The target is a bacterial enzyme of the catechol 2,3-dioxygenase-like lactoylglutathione lyase family.

Target sequence: MKLGYTIIYVADVPKTIAFYEAAFGLQQRFIHESNLYGEMETGETVLAFAGNEAAEMNGLAILPNDPKGPAAGWEICFVTDDVAAAYDRALSNGCRPVSAPSLKPWGQSVSYVRDLDGCIVEIASPIQKPT

Starting minibinder sequence: SLKSRFSFVYERAKGPLTDRYVFFSIIPVLLKMKKLSEEYGINYSNEELIDIGAELYKKALESRGDLETKEDMRELNREVLKEFKKILEEKKQ

Co-folded model of the target and the binder:
Amino acid sequence: MKLGYTIIYVADVPKTIAFYEAAFGLQQRFIHESNLYGEMETGETVLAFAGNEAAEMNGLAILPNDPKGPAAGWEICFVTDDVAAAYDRALSNGCRPVSAPSLKPWGQSVSYVRDLDGCIVEIASPIQKPT
Amino acid sequence: SLKSRFSFVYERAKGPLTDRYVFFSIIPVLLKMKKLSEEYGINYSNEELIDIGAELYKKALESRGDLETKEDMRELNREVLKEFKKILEEKKQ
């Protein structure tokens, strides 16, 4: 078994995809013509977005993300060699700050923002492999 | 599941019409049926819309071969919406 997809239910799929392109430098893979589903070009595990109403019609009871309330109990982490620059880009493109970059005891630089729907996004340096 | 309720559509879908493409082509039809019924003063539940939609898709497929292109799926979806509108107009009378 492999982790194939992470699907975030959002209010506006094309808007969220454009937001992730601007804020995090990701690229769209495609948006379904319904505008209810789209994918980012994120390698083997696909970051995808689906409309909140699509979840409801599929019989999934969800609590929609709320940018003004507490975040849902999960996060996505983007790894980069320049956490400070990525954090500044995210804020310049509409992310809300949660925690500025700081060095953790295990040697990783870590920051947190919230995206346009209020999802927690971690921006972190790579964990160095011991040698 | 929604996929199992519409399995006969997936069975006809070929080539570029992946299971994911078909799934996200059917959902907006059901949502449009919901909006349209509300315009007629009728409040169907999601389960009722799924039941009606499944029957309409089944009937629309009786006169069709396999779905081989995205345009085939669009034509199928238009037929389903057209037939649903007829149902609503009959109820208005």

All structures and outcomes below are computed predictions, plausible but untested by experiment.

Problem: With the starting binder as the baseline, what does p.Ser25Ala/p.Leu30Lys do in helix 2?

Solution: Predicted affinity decreases sharply. In the baseline, binder Ser25 hydrogen-bonds to target His32 and binder Leu30 rests against target Met57. The mutant cannot be placed reliably on the target. Either removing the hydroxyl or putting a charge beside a nonpolar methionine could be responsible.

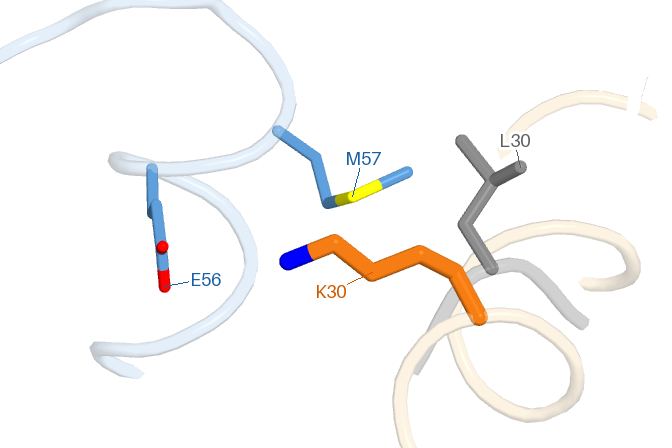
The p.Leu30Lys substitution, with the old side chain in gray, the new one in orange, and target Glu56 and Met57 in blue. In every panel, a dashed line is a polar contact in that particular model; the text follows the consensus of the predictions, so the two can differ.

Problem: How does the binder respond to an added hydroxyl in helix 2, p.Phe24Tyr?

Solution: Predicted affinity is about the same, so the baseline stays. Both rings contact target His32, Tyr37 and Ala50, although the mutant lacks the contact with target Leu36 and the backbone hydrogen bond to target Ser34. Keeping an aromatic ring appears to be enough here.

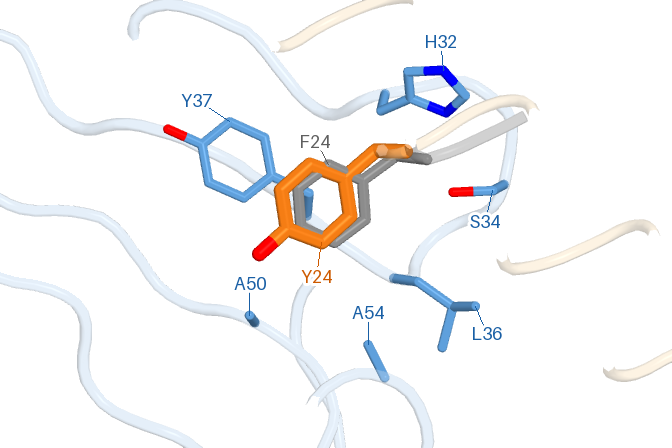
The p.Phe24Tyr substitution among target His32, Ser34, Leu36, Tyr37, Ala50 and Ala54.

Problem: What follows from p.Leu30Met on its own?

Solution: There is no appreciable change in predicted affinity, and leucine is retained. The new methionine lies against target Met57 as the leucine did, suggesting that a flexible, nonpolar side chain of similar size can do the same job.

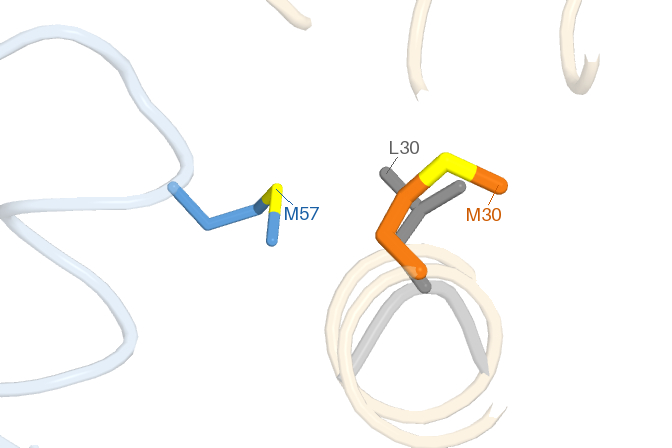
The p.Leu30Met substitution beside target Met57.

Problem: How does p.Ser25Asn/p.Arg74Asn, spanning helices 2 and 4, compare with the baseline?

Solution: It gives a predicted loss. Binder Ser25 originally hydrogen-bonds to target His32, while binder Arg74 forms a salt bridge with target Glu33. The mutant has no dependable bound structure. Asparagine is short and neutral and cannot replace that salt bridge, a plausible cost, though either substitution may contribute.

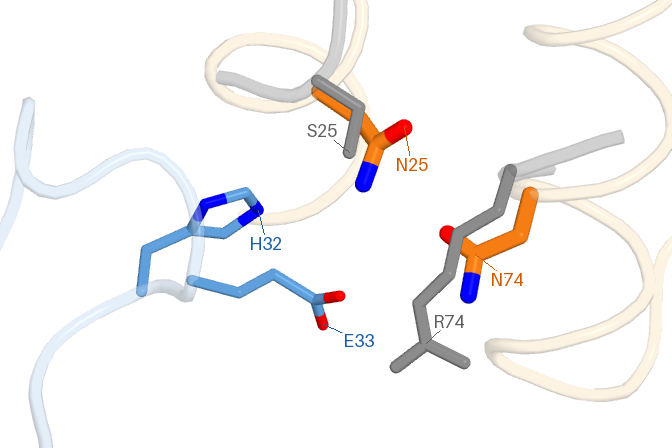
The p.Ser25Asn/p.Arg74Asn pair with target His32 and Glu33.

Problem: What is the effect of p.Phe24Met/p.Ile50Glu, in helices 2 and 3?

Solution: A large predicted loss results, and the mutant's position on the target is uncertain. The binder gives up the ring that meets target His32, Leu36, Tyr37 and Ala50, and acquires a negative charge where isoleucine touched target Met57. Both could disrupt packing, and their effects cannot be separated.

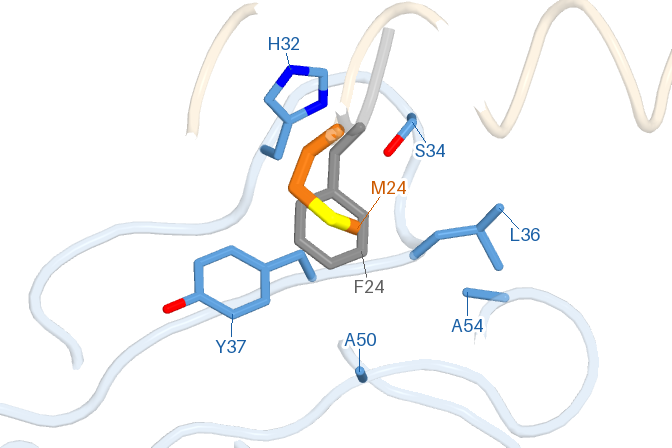
The p.Phe24Met substitution near target His32, Leu36, Tyr37 and Ala50.

Problem: What happens with p.Ile50Gln in helix 3?

Solution: Predicted affinity increases, and this mutant becomes the baseline. Where isoleucine packed against target Met57, glutamine hydrogen-bonds to that residue's backbone. Its neutral amide can donate a hydrogen bond to a backbone carbonyl, which may explain its advantage: neither isoleucine nor a charged glutamate can do so with its side chain. Elsewhere, binder Asn46 gains a hydrogen bond to the backbone of target Glu56, binder Tyr21 gains packing against target Glu33, and binder Leu2 loses contact with target Asn58.

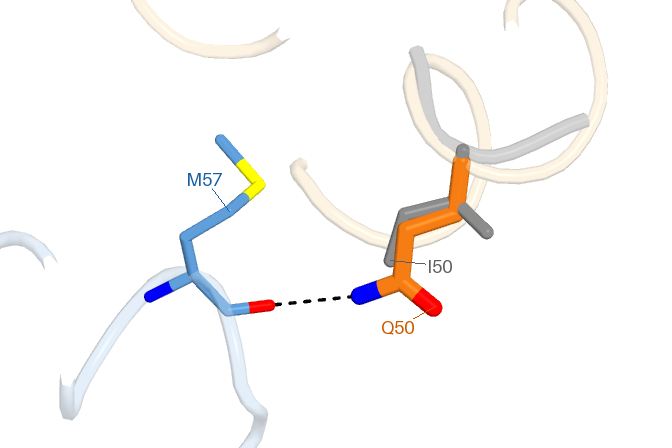
The p.Ile50Gln substitution beside target Met57.

Problem: With Gln50 now in the binder, how does p.Leu30Ile/p.Arg78Lys fare?

Solution: Predicted affinity decreases. Binder Ile30 still meets target Met57, and position 78 in helix 4 has no persistent target contact in either form. Binder Gln50 adds packing against target Met57, but the recently gained contacts of binder Tyr21 and Asn46 disappear. Isoleucine's branching near the backbone might shift the fit, although the lysine cannot be cleared of a role.

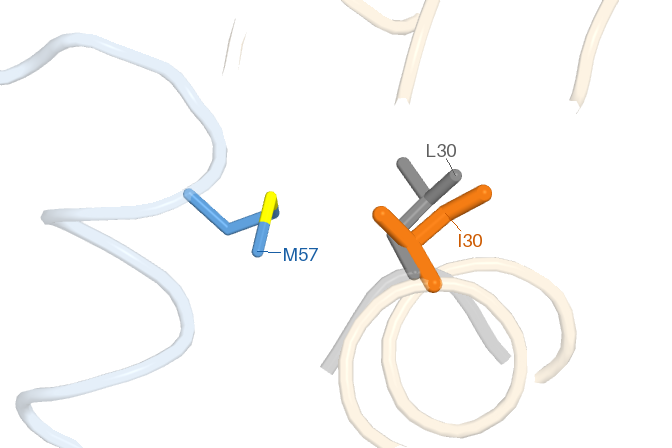
The p.Leu30Ile substitution next to target Met57.

Problem: What does p.Arg5Lys do in helix 1?

Solution: Predicted affinity holds steady, and the baseline is kept. Neither side chain makes a lasting contact with the target, and both are positively charged, so the interface probably feels little difference.

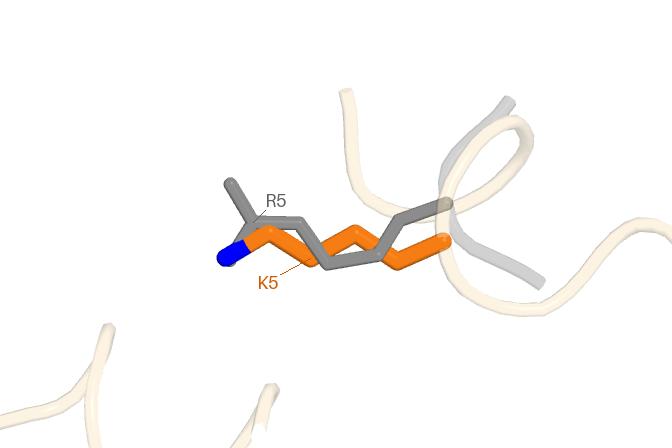
The p.Arg5Lys substitution, with no target residue near enough to draw.

Problem: How does the binder fare with p.Ser25Asn/p.Gln50Val?

Solution: The result is a predicted loss. Binder Ser25 only grazes target His32 in this baseline, and asparagine makes a hydrogen bond to it. Valine, however, scarcely reaches target Met57 and cannot keep glutamine's bond to its backbone. Binder Tyr21 and Asn46 again lose their added contacts, while binder Leu2 returns to target Asn58. The lost bonds to the target backbone may outweigh the new contacts.

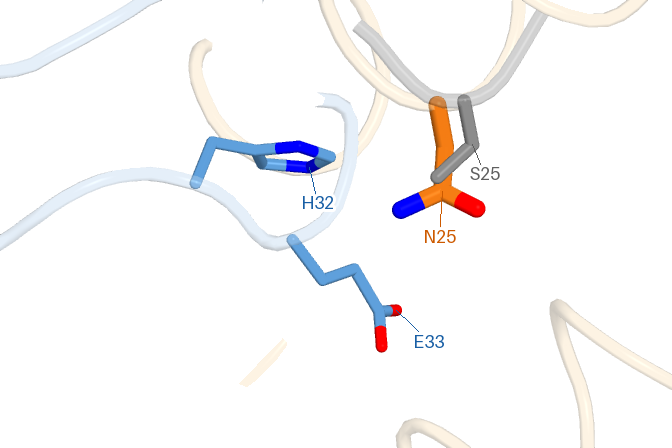
The p.Ser25Asn substitution with target His32 and Glu33.

Problem: What comes of p.Lys82Arg in helix 4?

Solution: The mutant is level with the baseline in predicted affinity and is not carried forward. This exchange preserves the charge at a position where neither residue consistently touches the target.

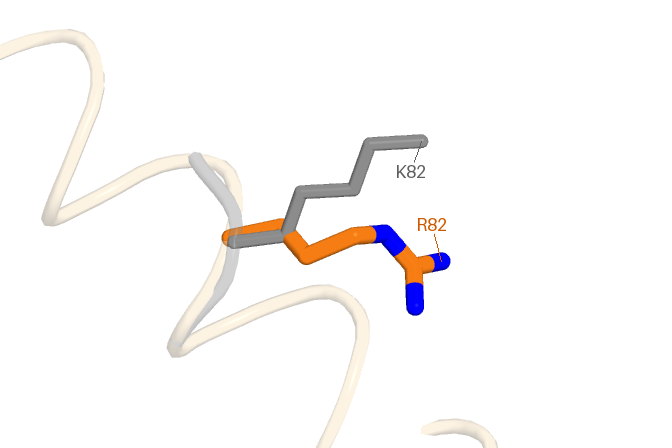
The p.Lys82Arg substitution, with no target residue within drawing range.

Problem: What is the effect of two new aromatic residues in helix 2, p.Arg20Tyr/p.Leu30Trp?

Solution: Predicted affinity decreases greatly, and no trustworthy bound arrangement emerges. In the baseline, binder Arg20 lies against target Tyr5 and Tyr37 and hydrogen-bonds to the latter, while binder Leu30 meets target Met57. Tyrosine lacks arginine's charge and flexibility, and tryptophan may be too bulky for leucine's place. Either could spoil the fit.

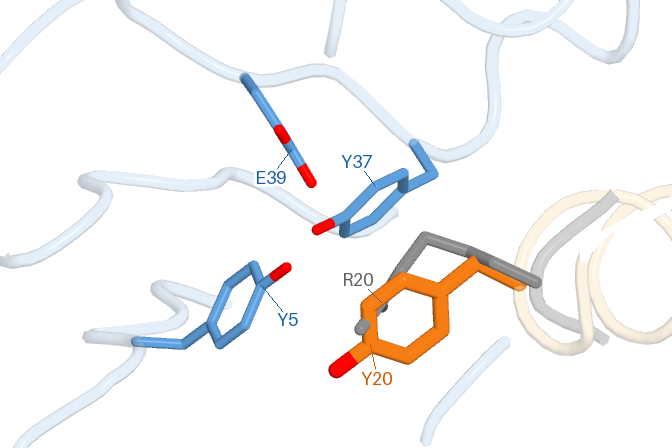
The p.Arg20Tyr substitution near target Tyr5, Tyr37 and Glu39.

Problem: How does p.Thr18Asp, in a binder loop, affect the design?

Solution: Predicted affinity is essentially unchanged, so threonine stays. Neither residue has a stable target contact. Nearby, binder Arg20 gains a hydrogen bond to target Tyr5 and a salt bridge with target Glu39. Extra polar contacts need not bring a predicted gain, perhaps because they replace favorable interactions with water.

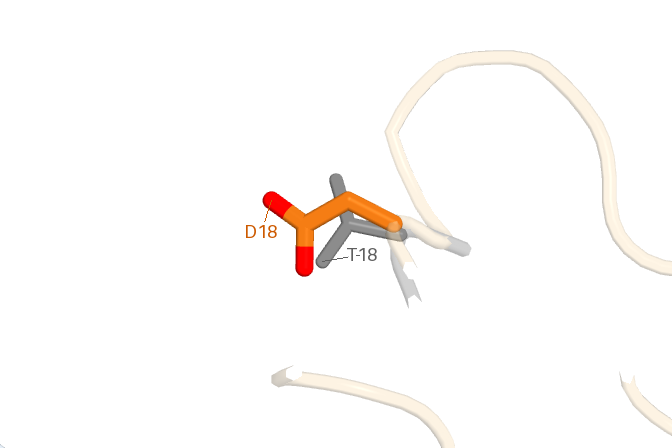
The p.Thr18Asp substitution, with no target residue close enough to show.

Problem: What happens when helix 2 carries p.Ile27Asp?

Solution: This single substitution causes a large predicted loss. Binder Ile27 sits against target Ala54 and Met57, both nonpolar, and with aspartate the binder finds no reliable placement. The likely reason is that a short, charged side chain gives up hydrophobic packing and is costly to bury against this target helix.

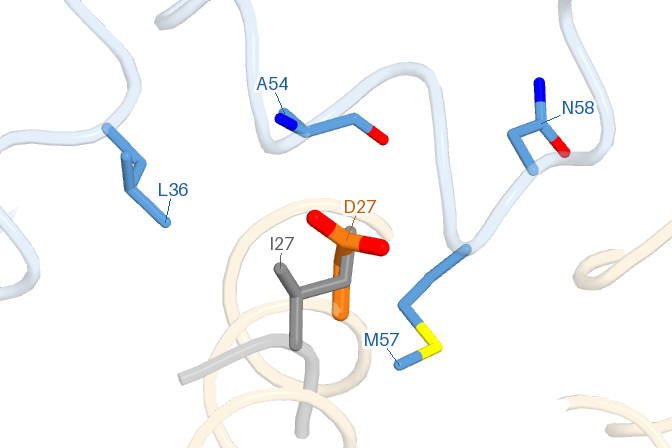
The p.Ile27Asp substitution among target Leu36, Ala54, Met57 and Asn58.

Problem: How do the neighboring substitutions p.Phe23Leu/p.Phe24Glu play out?

Solution: Predicted affinity decreases steeply. In the baseline, binder Phe23 contacts target Asn58, and binder Phe24 contacts target His32, Leu36 and Tyr37. The mutant complex is too uncertain to read contacts from. A carboxylate seems poorly suited to the largely aromatic and nonpolar surroundings of position 24, but the loss of the other ring may also count.

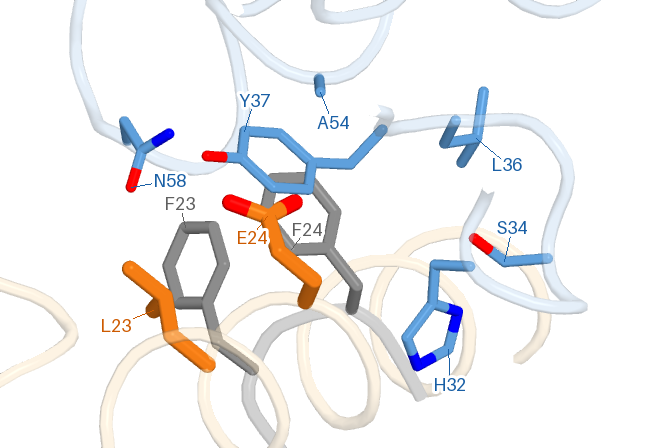
The p.Phe23Leu/p.Phe24Glu pair near target His32, Leu36, Tyr37 and Asn58.

Problem: What does p.Arg20Leu/p.Leu31Tyr do, three turns apart on helix 2?

Solution: It brings a predicted loss. Binder Leu20 keeps contact with target Tyr37 and picks up target Phe30, but lacks arginine's hydrogen bond and its contact with target Tyr5. Binder Tyr31 retains leucine's contact with target Glu53 but not with target Met57. A poorer fit at either site could account for the result.

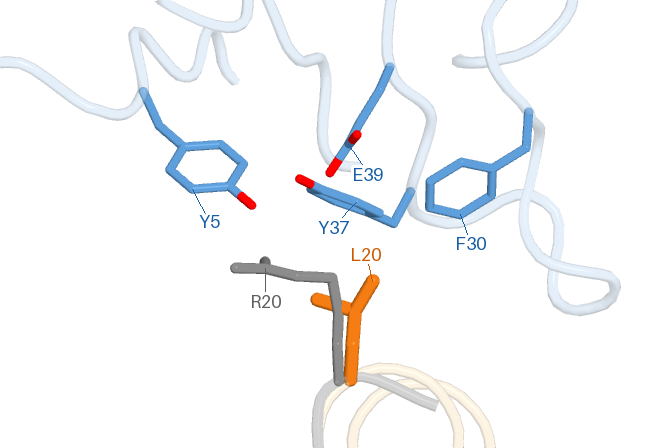
The p.Arg20Leu substitution with target Tyr5, Phe30, Tyr37 and Glu39.

Problem: Where does p.Phe23Gln/p.Ser25Leu leave the binder?

Solution: Its predicted affinity decreases. Binder Gln23 only brushes target Asn58, where the ring had packed, while Leu25 engages target His32 and Glu33 more fully than serine did. Binder Leu2 regains target Asn58, but binder Arg20 loses target Tyr5 and its hydrogen bond to target Tyr37, and binder Tyr21 stops packing against target Glu33. The new packing may come at the expense of neighboring contacts.

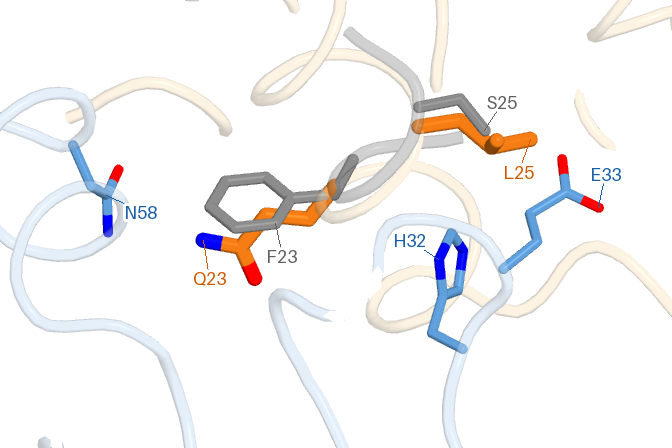
The p.Phe23Gln/p.Ser25Leu pair with target His32, Glu33 and Asn58.

Problem: What is the outcome of p.Leu49Met in helix 3?

Solution: Predicted affinity hardly moves, and the baseline stands. Binder Leu49 makes only a glancing contact with target Met57, and its replacement makes no steady one. Binder Leu2 again picks up target Asn58. Position 49 appears peripheral to the interface.

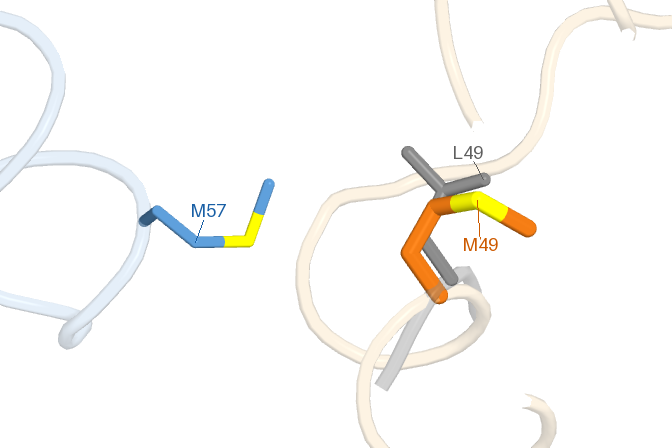
The p.Leu49Met substitution near target Met57.

Problem: How does p.Phe24Tyr/p.Pro28Ala, in helix 2, compare with the baseline?

Solution: It gives a large predicted gain and becomes the new baseline. Binder Tyr24 keeps phenylalanine's contacts with target His32, Leu36 and Tyr37 and adds target Ala50 and Ala54. Binder Ala28 only skims target Ser34 and Leu36, where proline had packed, while binder Leu31 now reaches target Leu36.

Proline tends to distort a helix and alanine favors one, so the exchange may let helix 2 seat its side chains better. Tyrosine alone made little difference earlier, which points to alanine or to the combination. That comparison used a different baseline, however, and alanine is never tested alone.

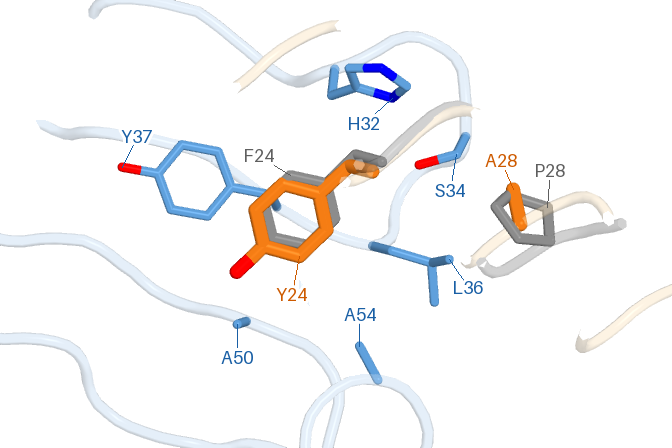
The p.Phe24Tyr/p.Pro28Ala pair among target His32, Ser34, Leu36, Tyr37, Ala50 and Ala54.

Problem: On this baseline, what does p.Ile27Met/p.Leu30Arg do?

Solution: Predicted affinity decreases substantially, and the mutant is set aside. Binder Met27 keeps target Ala54 and Met57 and adds target Leu36. Binder Arg30 still lies against target Met57 and also hydrogen-bonds to its backbone. Binder Lys34 and Lys35 even gain salt bridges with target Glu56 and Glu53, respectively. Yet binder Phe23 loses target Asn58, and binder Tyr24 loses target Leu36 and Ala50. Disturbed aromatic packing may outweigh the additions, though the contacts do not fully explain so large a loss.

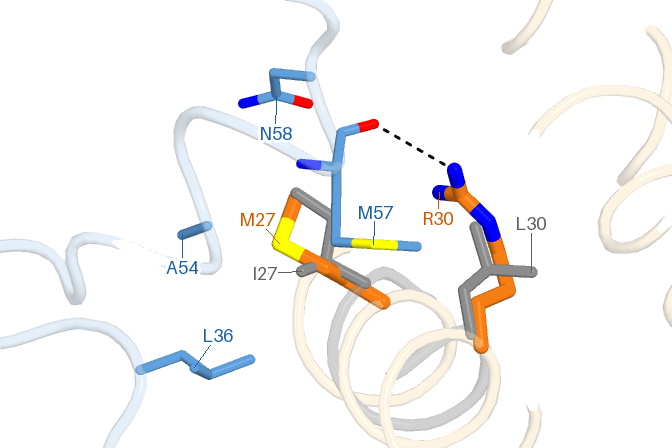
The p.Ile27Met/p.Leu30Arg pair with target Leu36, Ala54, Met57 and Asn58.

The best design overall carries p.Phe24Tyr/p.Pro28Ala/p.Ile50Gln, with a large predicted gain in affinity over the start and a confidently modelled interface.

Final sequence: SLKSRFSFVYERAKGPLTDRYVFYSIIAVLLKMKKLSEEYGINYSNEELQDIGAELYKKALESRGDLETKEDMRELNREVLKEFKKILEEKKQ

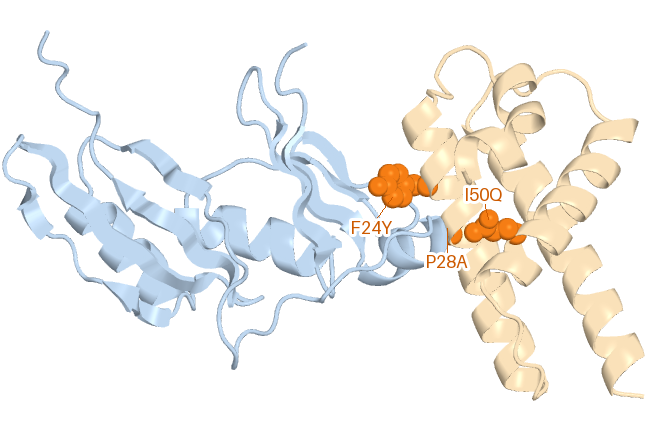
The whole final complex, with the target in pale blue, the binder in pale orange, and the side chains changed by p.Phe24Tyr/p.Pro28Ala/p.Ile50Gln as orange spheres.

The predictions favor a binder whose helix 2 carries most of the interface. At its center is an aromatic residue at position 24, facing target His32, Leu36, Tyr37, Ala50 and Ala54, and the best version is tyrosine paired with alanine at position 28. Medium-sized nonpolar side chains, binder Ile27, Leu30 and Leu31, gather around target Met57, with methionine tolerated at position 30. Binder Phe23 covers target Asn58.

Around this core, the favored design has glutamine at position 50 and asparagine at 46, hydrogen-bonding to the backbones of target Met57 and Glu56, respectively. It keeps binder Arg20 against target Tyr5 and Tyr37, binder Tyr21 against target His32 and Glu33, the small binder Ser25 bonded to target His32, and binder Arg74 paired with target Glu33.

The predictions argue most directly against aspartate at binder position 27. Paired substitutions also caution, less conclusively, against charges at 24, 30 and 50, bulky rings at 30 and 31, and replacing binder Arg20, Phe23, Ser25 or Arg74. Conservative exchanges away from the interface make little predicted difference, and extra salt bridges appear to be a poor trade for the aromatic packing at the center.